# Reading a minibinder interface with a DUF1330 protein

The target is a bacterial DUF1330 domain-containing protein.

Target sequence: MSAYCVFDLLNVTDPEKMEQYRAGVFDNVARHGGKYLTVGGNPAVAEGHWQPNFLVVIEFPSLQQAHDWYDSDDYADLKALSLSGSESNAVFVEGF

Starting minibinder: MSEAERFREIRARMWENLRIYREYLRRGKESREVDDAYNDAFFRILFAEDGGEPDDRLEAALQRVFELLAAQ

Backbone model:
């Protein structure tokens, strides 16, 4: 039913692009039905080799809606800012 | 000065300080610990506009960068 976009933000490479991204991304996500569940998250590693830095979790009503947002023309300019202004790892996961 | 205006002014100072330290980092050899502290501070300050972290926590993250650089 719900889906979760999990972003681990690793490095800033262009701070001005990231400031522009921040200025628009929360409204953009909201327009597509997304809801931020955590920003930063203060991750505590319980096990394994993954060392996350700054975790963002966005909930969407479905996996399809998460992909539709990410691949939308509406998000495309913000996506380009993020991809050229930072380094991150992201995964989309289906919830219940 | 309003509370909101005070917070904006404090965050503007934090951004300027962080940009100064990014320039120092660009000029020299970076350590993983310094890089991690810088990126953590950057993202915390960047996303604070949505009413997240208190300003003293943001300032502490920036102070961590200062301390690590001083130990280099």
């Amino acid at each position: 039913m719900s889906a979760y976009c999990v972003f681990d933000l690793l490095n800033v490479t262009d701070p001005e692009k990231m400031e522009q991204y921040r200025a628009g991304v929360f409204d953009n996500v909201a327009r597509h039905g997304g809801k931020y569940l955590t920003v930063g998250g203060n991750p505590a590693v319980a096990e394994g080799h993954w060392q996350p830095n700054f975790l963002v979790v966005i909930e969407f009503p479905s996996l399809q809606q998460a992909h539709d947002w990410y691949d939308s023309d509406d998000y495309a300019d913000l996506k380009a800012l993020s991809l050229s202004g930072s380094e991150s790892n992201a995964v989309f996961v289906e919830g219940f | 000065m309003s509370e909101a205006e005070r917070f904006r002014e404090i965050r503007a100072r934090m951004w300027e300080n962080l940009r100064i330290y990014r320039e120092y980092l660009r000029r020299g050899k970076e350590s993983r610990e310094v890089d991690d502290a810088y990126n953590d501070a950057f993202f915390r300050i960047l996303f604070a506009e949505d009413g997240g972290e208190p300003d003293d926590r943001l300032e502490a993250a920036l102070q961590r960068v200062f301390e690590l650089l001083a130990a280099q």

All structures and binding effects described here are computed rather than measured, however plausible they look.

## The face of helix 2

The first mutant is E49W+D50W, on binder helix 2, where E49 grazes the target's R22 and D50 rests against the target's F26. The modelled interaction gets weaker, so the starting design remains the incumbent, the best design so far and the parent of the next mutant. Neither tryptophan can be placed reliably. Added bulk and lost negative charge are both possible causes.

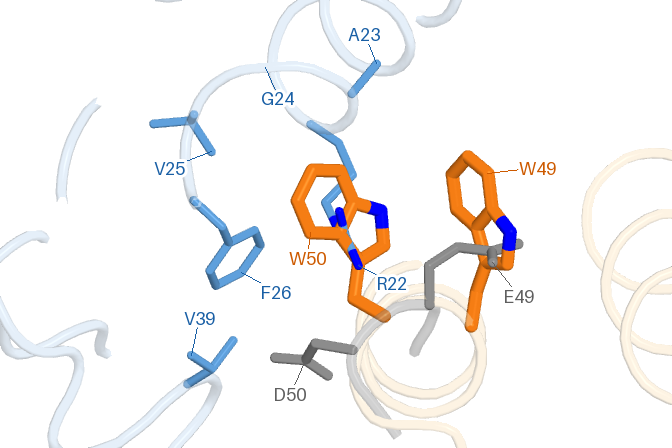
E49W+D50W overlaid on the incumbent's pose near target R22 and F26, with old side chains gray, new ones orange and target residues blue. Each close-up shows one of several predicted models, with close polar atoms joined by dashes; some don't hold up in repeat predictions, and the text doesn't count them.

In N39W+F43W+L46E+F47E, the original N39 hydrogen-bonds to target N11 and the V12 backbone. Between them, binder F43, L46 and F47 cover a largely nonpolar target surface that includes L9, M18, F26 and F54. The modelled interface deteriorates sharply, and no dependable pose emerges. Burying glutamates there is probably costly, although the tryptophans may share the blame.

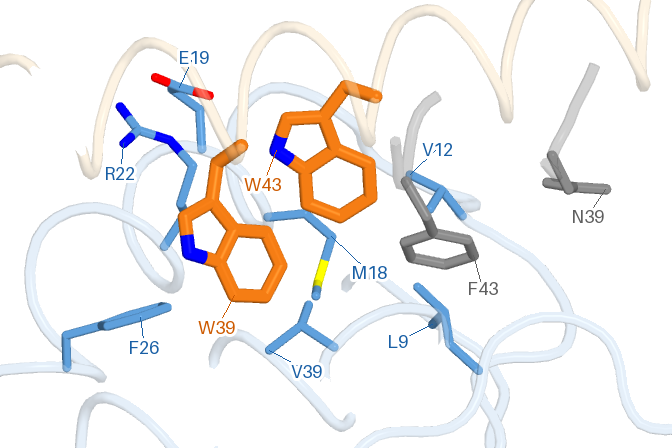
N39W and F43W, with target residues including L9, V12 and M18.

D50Q alone exchanges the aspartate against target F26 for a longer, neutral amide. It is predicted to weaken binding. The mutant's placement is uncertain, so a preference for aspartate's charge or short reach is only an inference.

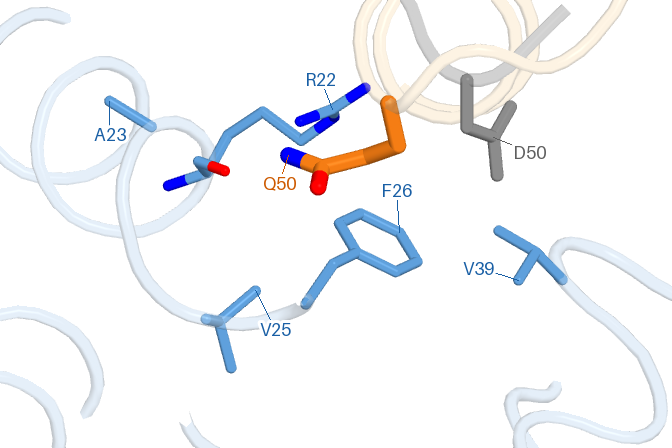
D50Q superimposed on the incumbent's pose, near target R22 and F26.

## A binder loop and the edges of the site

E30K reverses a charge in a binder loop that has no lasting contact with the target. Predicted binding is essentially unchanged, and the incumbent stays. The lysine also lies clear of the target, which probably explains the indifference, despite small contact rearrangements around target R22.

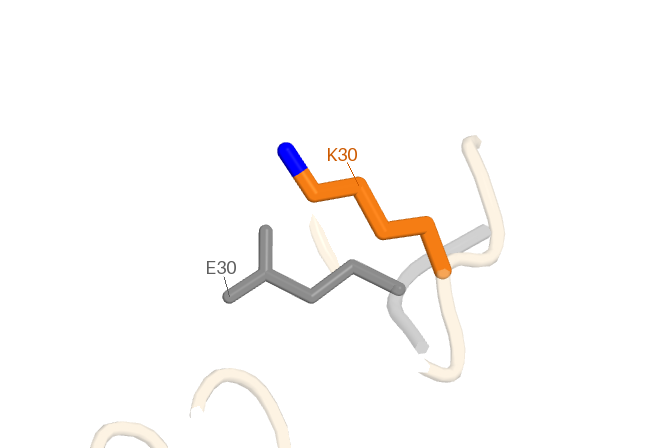
E30K, with no target residue near enough to draw.

D36R+D40Q replaces two helix 2 aspartates that only brush target N53. The modelled interaction gets stronger, and this mutant becomes the incumbent. R36 hydrogen-bonds to the backbone of target Q51 and P52, while Q40 lies against target N53 and bonds to both its side chain and its backbone. Binder W15 also gains contact with target P15. Longer side chains with hydrogen-bond donors seem to reach a loop the aspartates could not engage, though neither substitution can be credited separately.

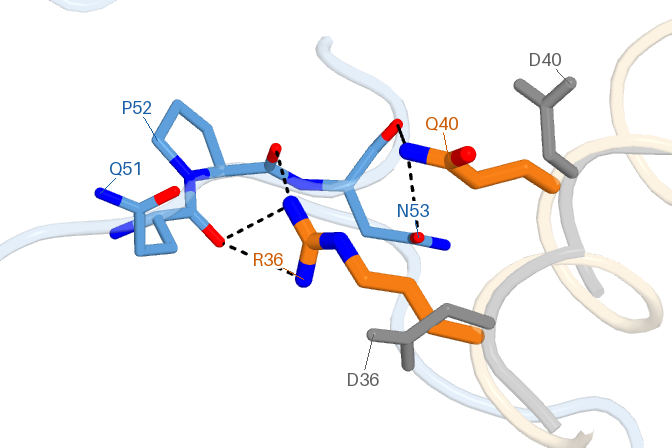
D36R+D40Q beside target Q51, P52 and N53.

G51T puts a side chain on a helix 2 position that makes no consistent target contact. The modelled interface improves, and T51 is carried forward. The threonine sits against target V39, plausibly covering exposed nonpolar surface. That gain apparently outweighs the loss of a hydrogen bond between the backbone of binder L46 and target R22.

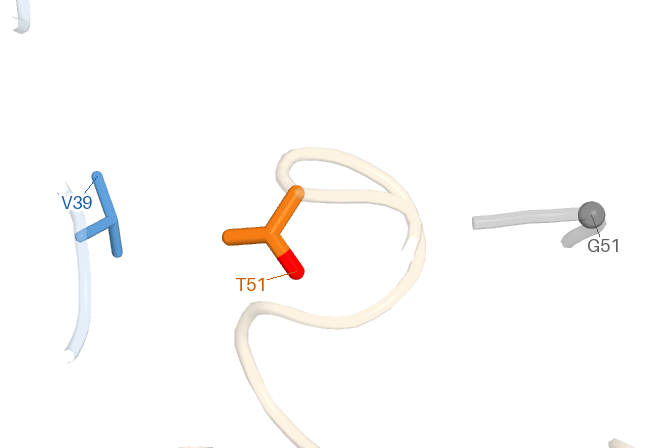
G51T beside target V39, with the previous binder overlaid on the new pose.

## The hydrophobic centre and its polar neighbours

Next comes R22M+F42Y+R44W+F47Y. The binder's own R22 skims target P15, F42 contacts target V12, P15 and M18, and R44 leans on target F54. F47 nestles among target L9, R22, F26, V39 and F54. The combination is predicted to weaken binding greatly, and it yields no trustworthy pose. Tyrosine hydroxyls may be hard to bury in such nonpolar surroundings, but the other substitutions could matter too.

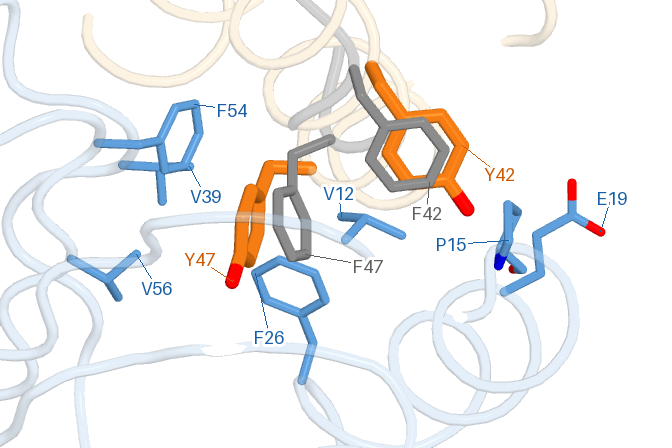
F42Y and F47Y, with target residues including V12, P15, F26 and F54.

Y38I+R44W+L46F+F47M again alters R44 and F47, along with Y38, which touches target V12, and L46, which fits against target M18, E19 and R22. The modelled interaction gets much weaker. No reliable structure shows why, but since all the replacements are hydrophobic, side-chain shape probably matters as well as oiliness.

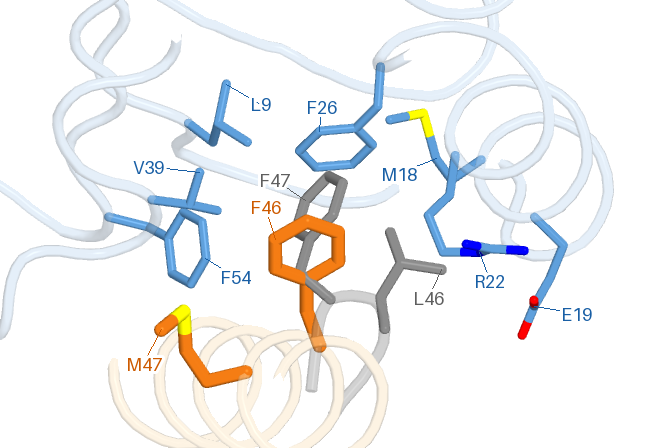
L46F and F47M overlaid on the incumbent's pose, near target M18, R22, F26 and F54.

N39M removes the asparagine that touches target L10 and hydrogen-bonds to target N11 and the V12 backbone. With this single substitution, the modelled interface deteriorates severely. Methionine still touches N11 but cannot replace the amide's hydrogen bonds. Binder R36, Y38 and F42 each lose contact with a partner, and binder R11 moves near the like-charged target R22. The asparagine therefore seems to hold the helix in register.

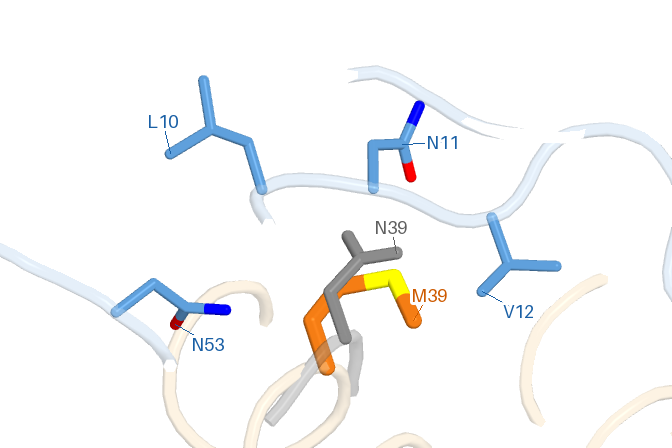
N39M among target L10, N11, V12 and N53.

R44K+Q63R changes the arginine lying on target F54 and a helix 3 glutamine away from the interface. The modelled interaction holds about level, and neither substitution is kept. K44 hydrogen-bonds to target N42, R63 finds no partner, and binder W15 leaves target P15. Position 44 may simply trade one modest contact for another.

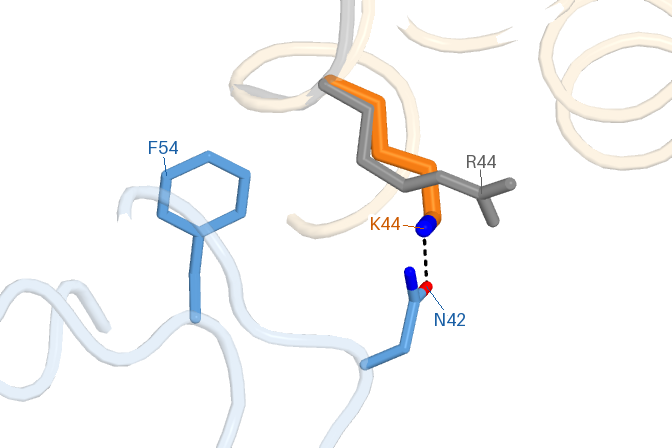
R44K with target N42 and F54.

F43D+D50S replaces the ring that contacts target L9, N11, V12 and F54, and the aspartate that touches target F26 and by now forms a salt bridge with target R22. This pair is predicted to weaken binding drastically, and the complex has no well-defined arrangement. A carboxylate would pay heavily to shed its water in the ring's place, and serine cannot keep the salt bridge, so both may contribute.

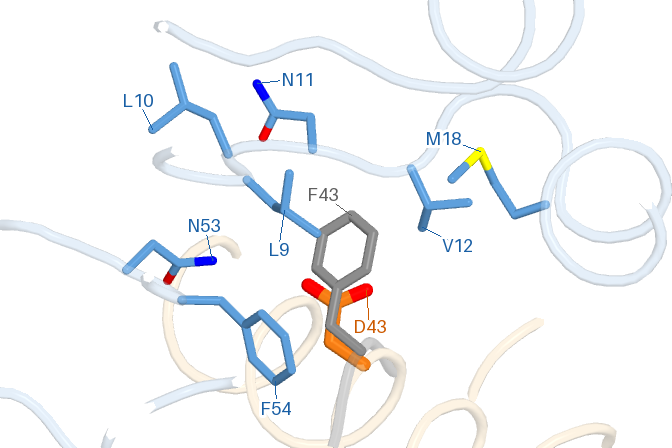
F43D superimposed on the incumbent's pose, near target L9, N11, V12 and F54.

## The flanking helices and position 50

L18E turns a helix 1 leucine that touches target P15 into a glutamate. The modelled interaction gets stronger, making this the incumbent. E18 touches the same proline, so the contacts do not explain the gain. One possibility is that a charged group suits a partly exposed rim better than leucine does.

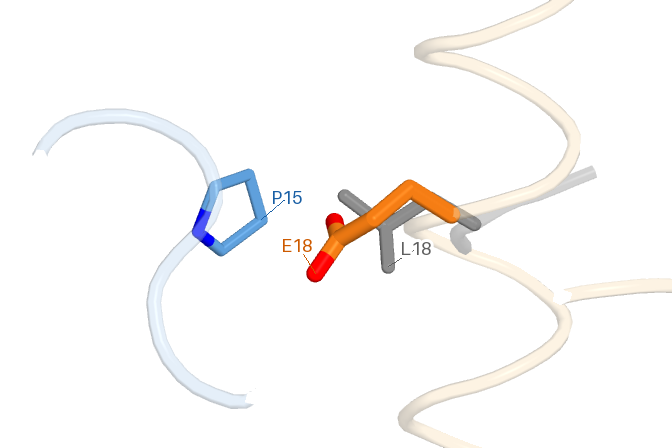
L18E next to target P15.

D50E lengthens by one methylene the acid that pairs with target R22 and rests on target F26. The modelled interface deteriorates, and D50 stays. Glutamate keeps both interactions and also lies along that arginine, while binder W15 loses contact with target E19. The extra length may fit poorly in this particular background, even with the charge preserved.

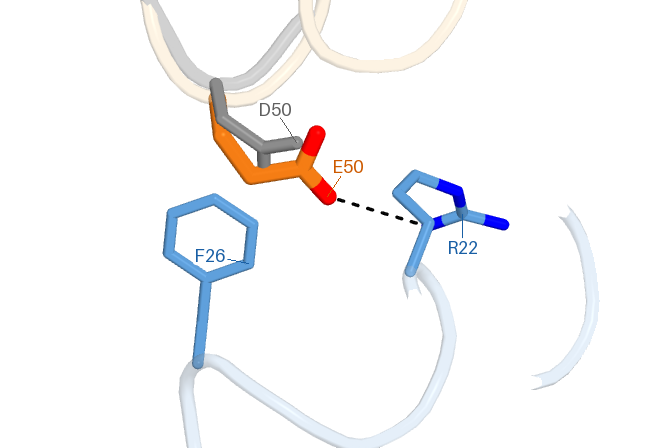
D50E with target R22 and F26.

R11K+W15K alters helix 1, where R11 forms a salt bridge with target E19 and W15 lies across target P15, E16 and E19. Predicted binding barely moves, and the incumbent is retained. Neither lysine holds a target contact. Binder Y38 also leaves target V12, and Q40 loses a hydrogen bond to target N53. The old helix 1 contacts seem to contribute less than their appearance suggests.

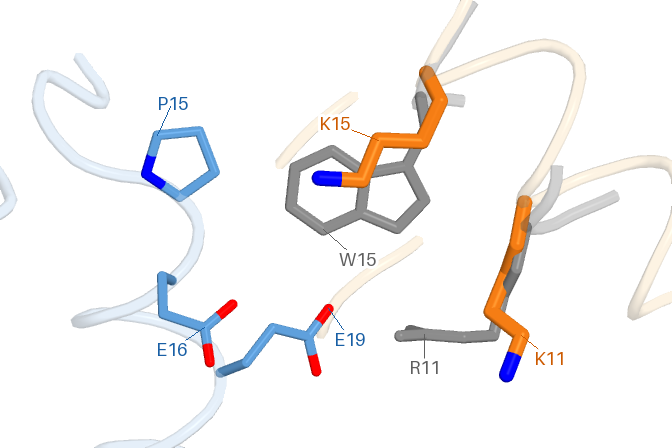
R11K+W15K near target P15, E16 and E19.

D55L makes a helix 3 position hydrophobic, at a spot where the aspartate has no regular target partner. The modelled interface is neither better nor worse, so the substitution is dropped. Leucine finds no partner either, presumably because the target is out of reach.

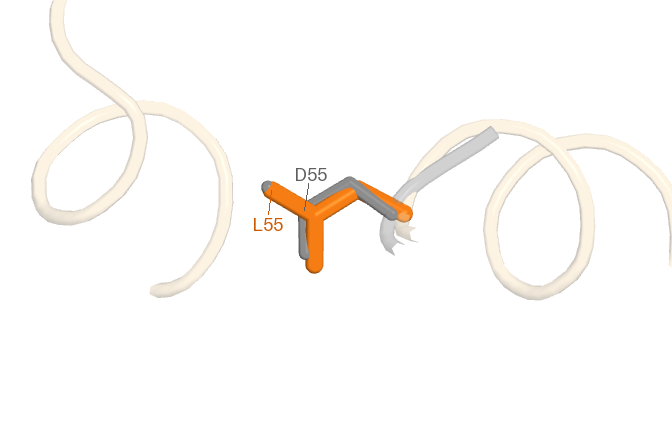
D55L, with no target residue within drawing distance.

N17A trims a helix 1 asparagine that does not engage the target. The modelled interaction stays much the same, and the incumbent stands. Alanine is equally uninvolved. Binder W15 slips off target P15 and E19, a further hint that its contacts are dispensable.

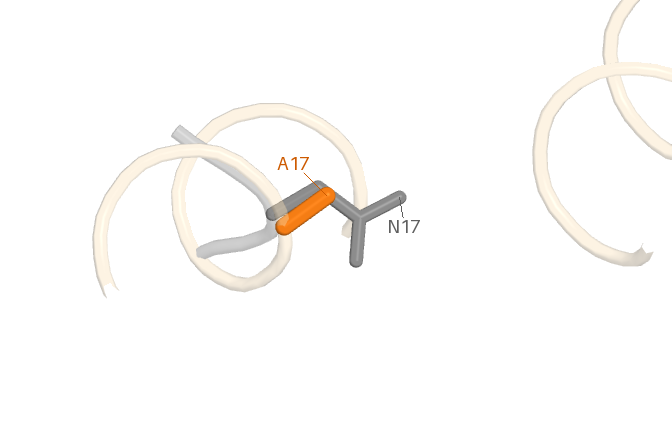
N17A, with no target residue close enough to appear.

E9L+W15K+N17A+D50E combines three substitutions already seen with one at binder E9, which, like N17, lies outside the interface. W15 starts on target P15, E16 and E19, and D50 on target R22 and F26. Together they are predicted to strengthen binding, and all four enter the incumbent.

E50 preserves the salt bridge and the F26 contact. Binder L9, K15 and A17 make no stable target contacts, and Y38 leaves target V12, so the contacts offer no explanation. Leucine and alanine favor helices and might stabilize the binder, but that is conjecture. Since D50E was unfavorable alone, its effect either depends on context or is outweighed here.

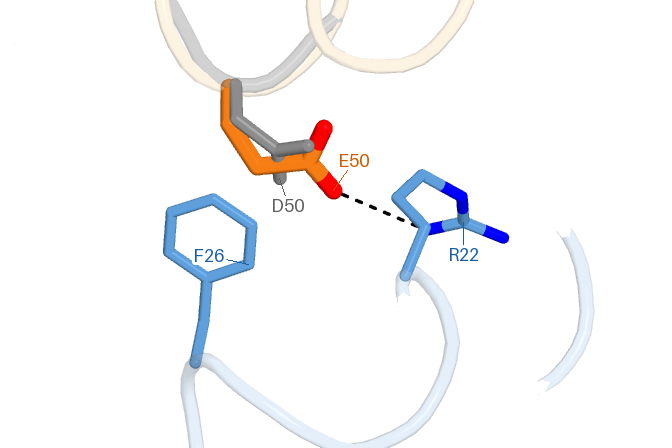
D50E from the combined mutant, beside target R22 and F26.

## The surface between target F54 and F26

In F43W+R44Y+L46Y+E50V, the original F43 contacts target L9, N11, V12 and F54, and R44 shares F54. L46 meets target M18, E19 and R22, while E50 pairs with that arginine and touches target F26. The modelled interaction gets far weaker, and the mutant is set aside.

The binder shifts position. W43 trades target N11 for M18, Y44 stays on F54, Y46 lies against target R22 and F26, and V50 keeps F26 but has no salt bridge. Binder Q40 loses a hydrogen bond to target N53, and F47 parts from target R22. The larger rings may push the helix out of place, though their effect cannot be separated from the lost charge.

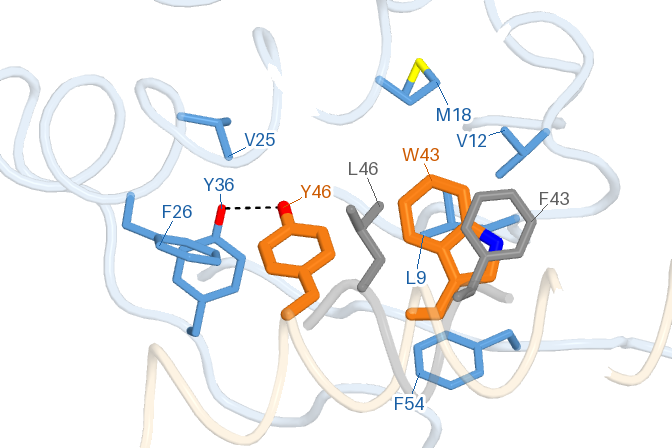
F43W and L46Y, with target residues including L9, V12, M18, F26 and F54.

## The whole interface

The best design overall carries E9L+W15K+N17A+L18E+D36R+D40Q+D50E+G51T and is predicted to bind far more strongly than the starting design.

Final sequence: MSEAERFRLIRARMKEAERIYREYLRRGKESREVDRAYNQAFFRILFAEETGEPDDRLEAALQRVFELLAAQ

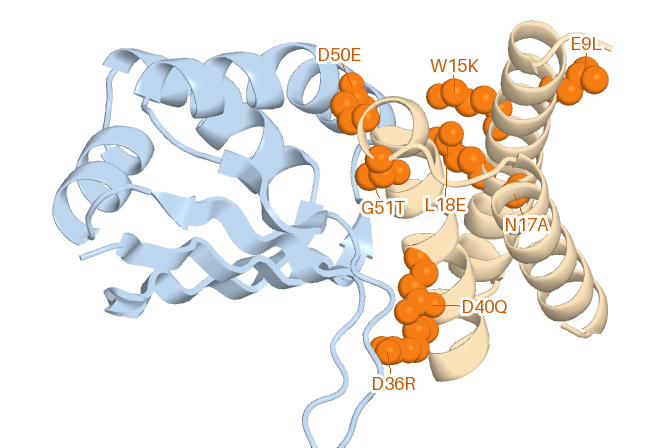
The final complex, with the target pale blue, the binder pale orange and side chains that differ from the start as orange spheres.

The predictions favor a binder whose helix 2 presents a closely fitted hydrophobic centre. F42 covers target V12, P15 and M18, F43 and F47 share target L9 and F54, and L46 meets target M18, E19 and R22. These positions change only in groups, so their individual importance is unresolved.

Around that centre, they favor asparagine at 39 for target N11 and the V12 backbone, and long hydrogen-bond donors, R36 and Q40 together, for the target loop from Q51 to N53. Threonine at 51 suits target V39, and glutamate at 18 is preferred to leucine beside target P15. Position 50 does best with an acid facing target R22, although the better length may depend on the rest of the binder.

The predictions argue against putting charges or larger rings into the centre, reshaping several of its residues at once, removing the amide at 39 or neutralizing position 50. Isolated substitutions away from the interface are expected to change little.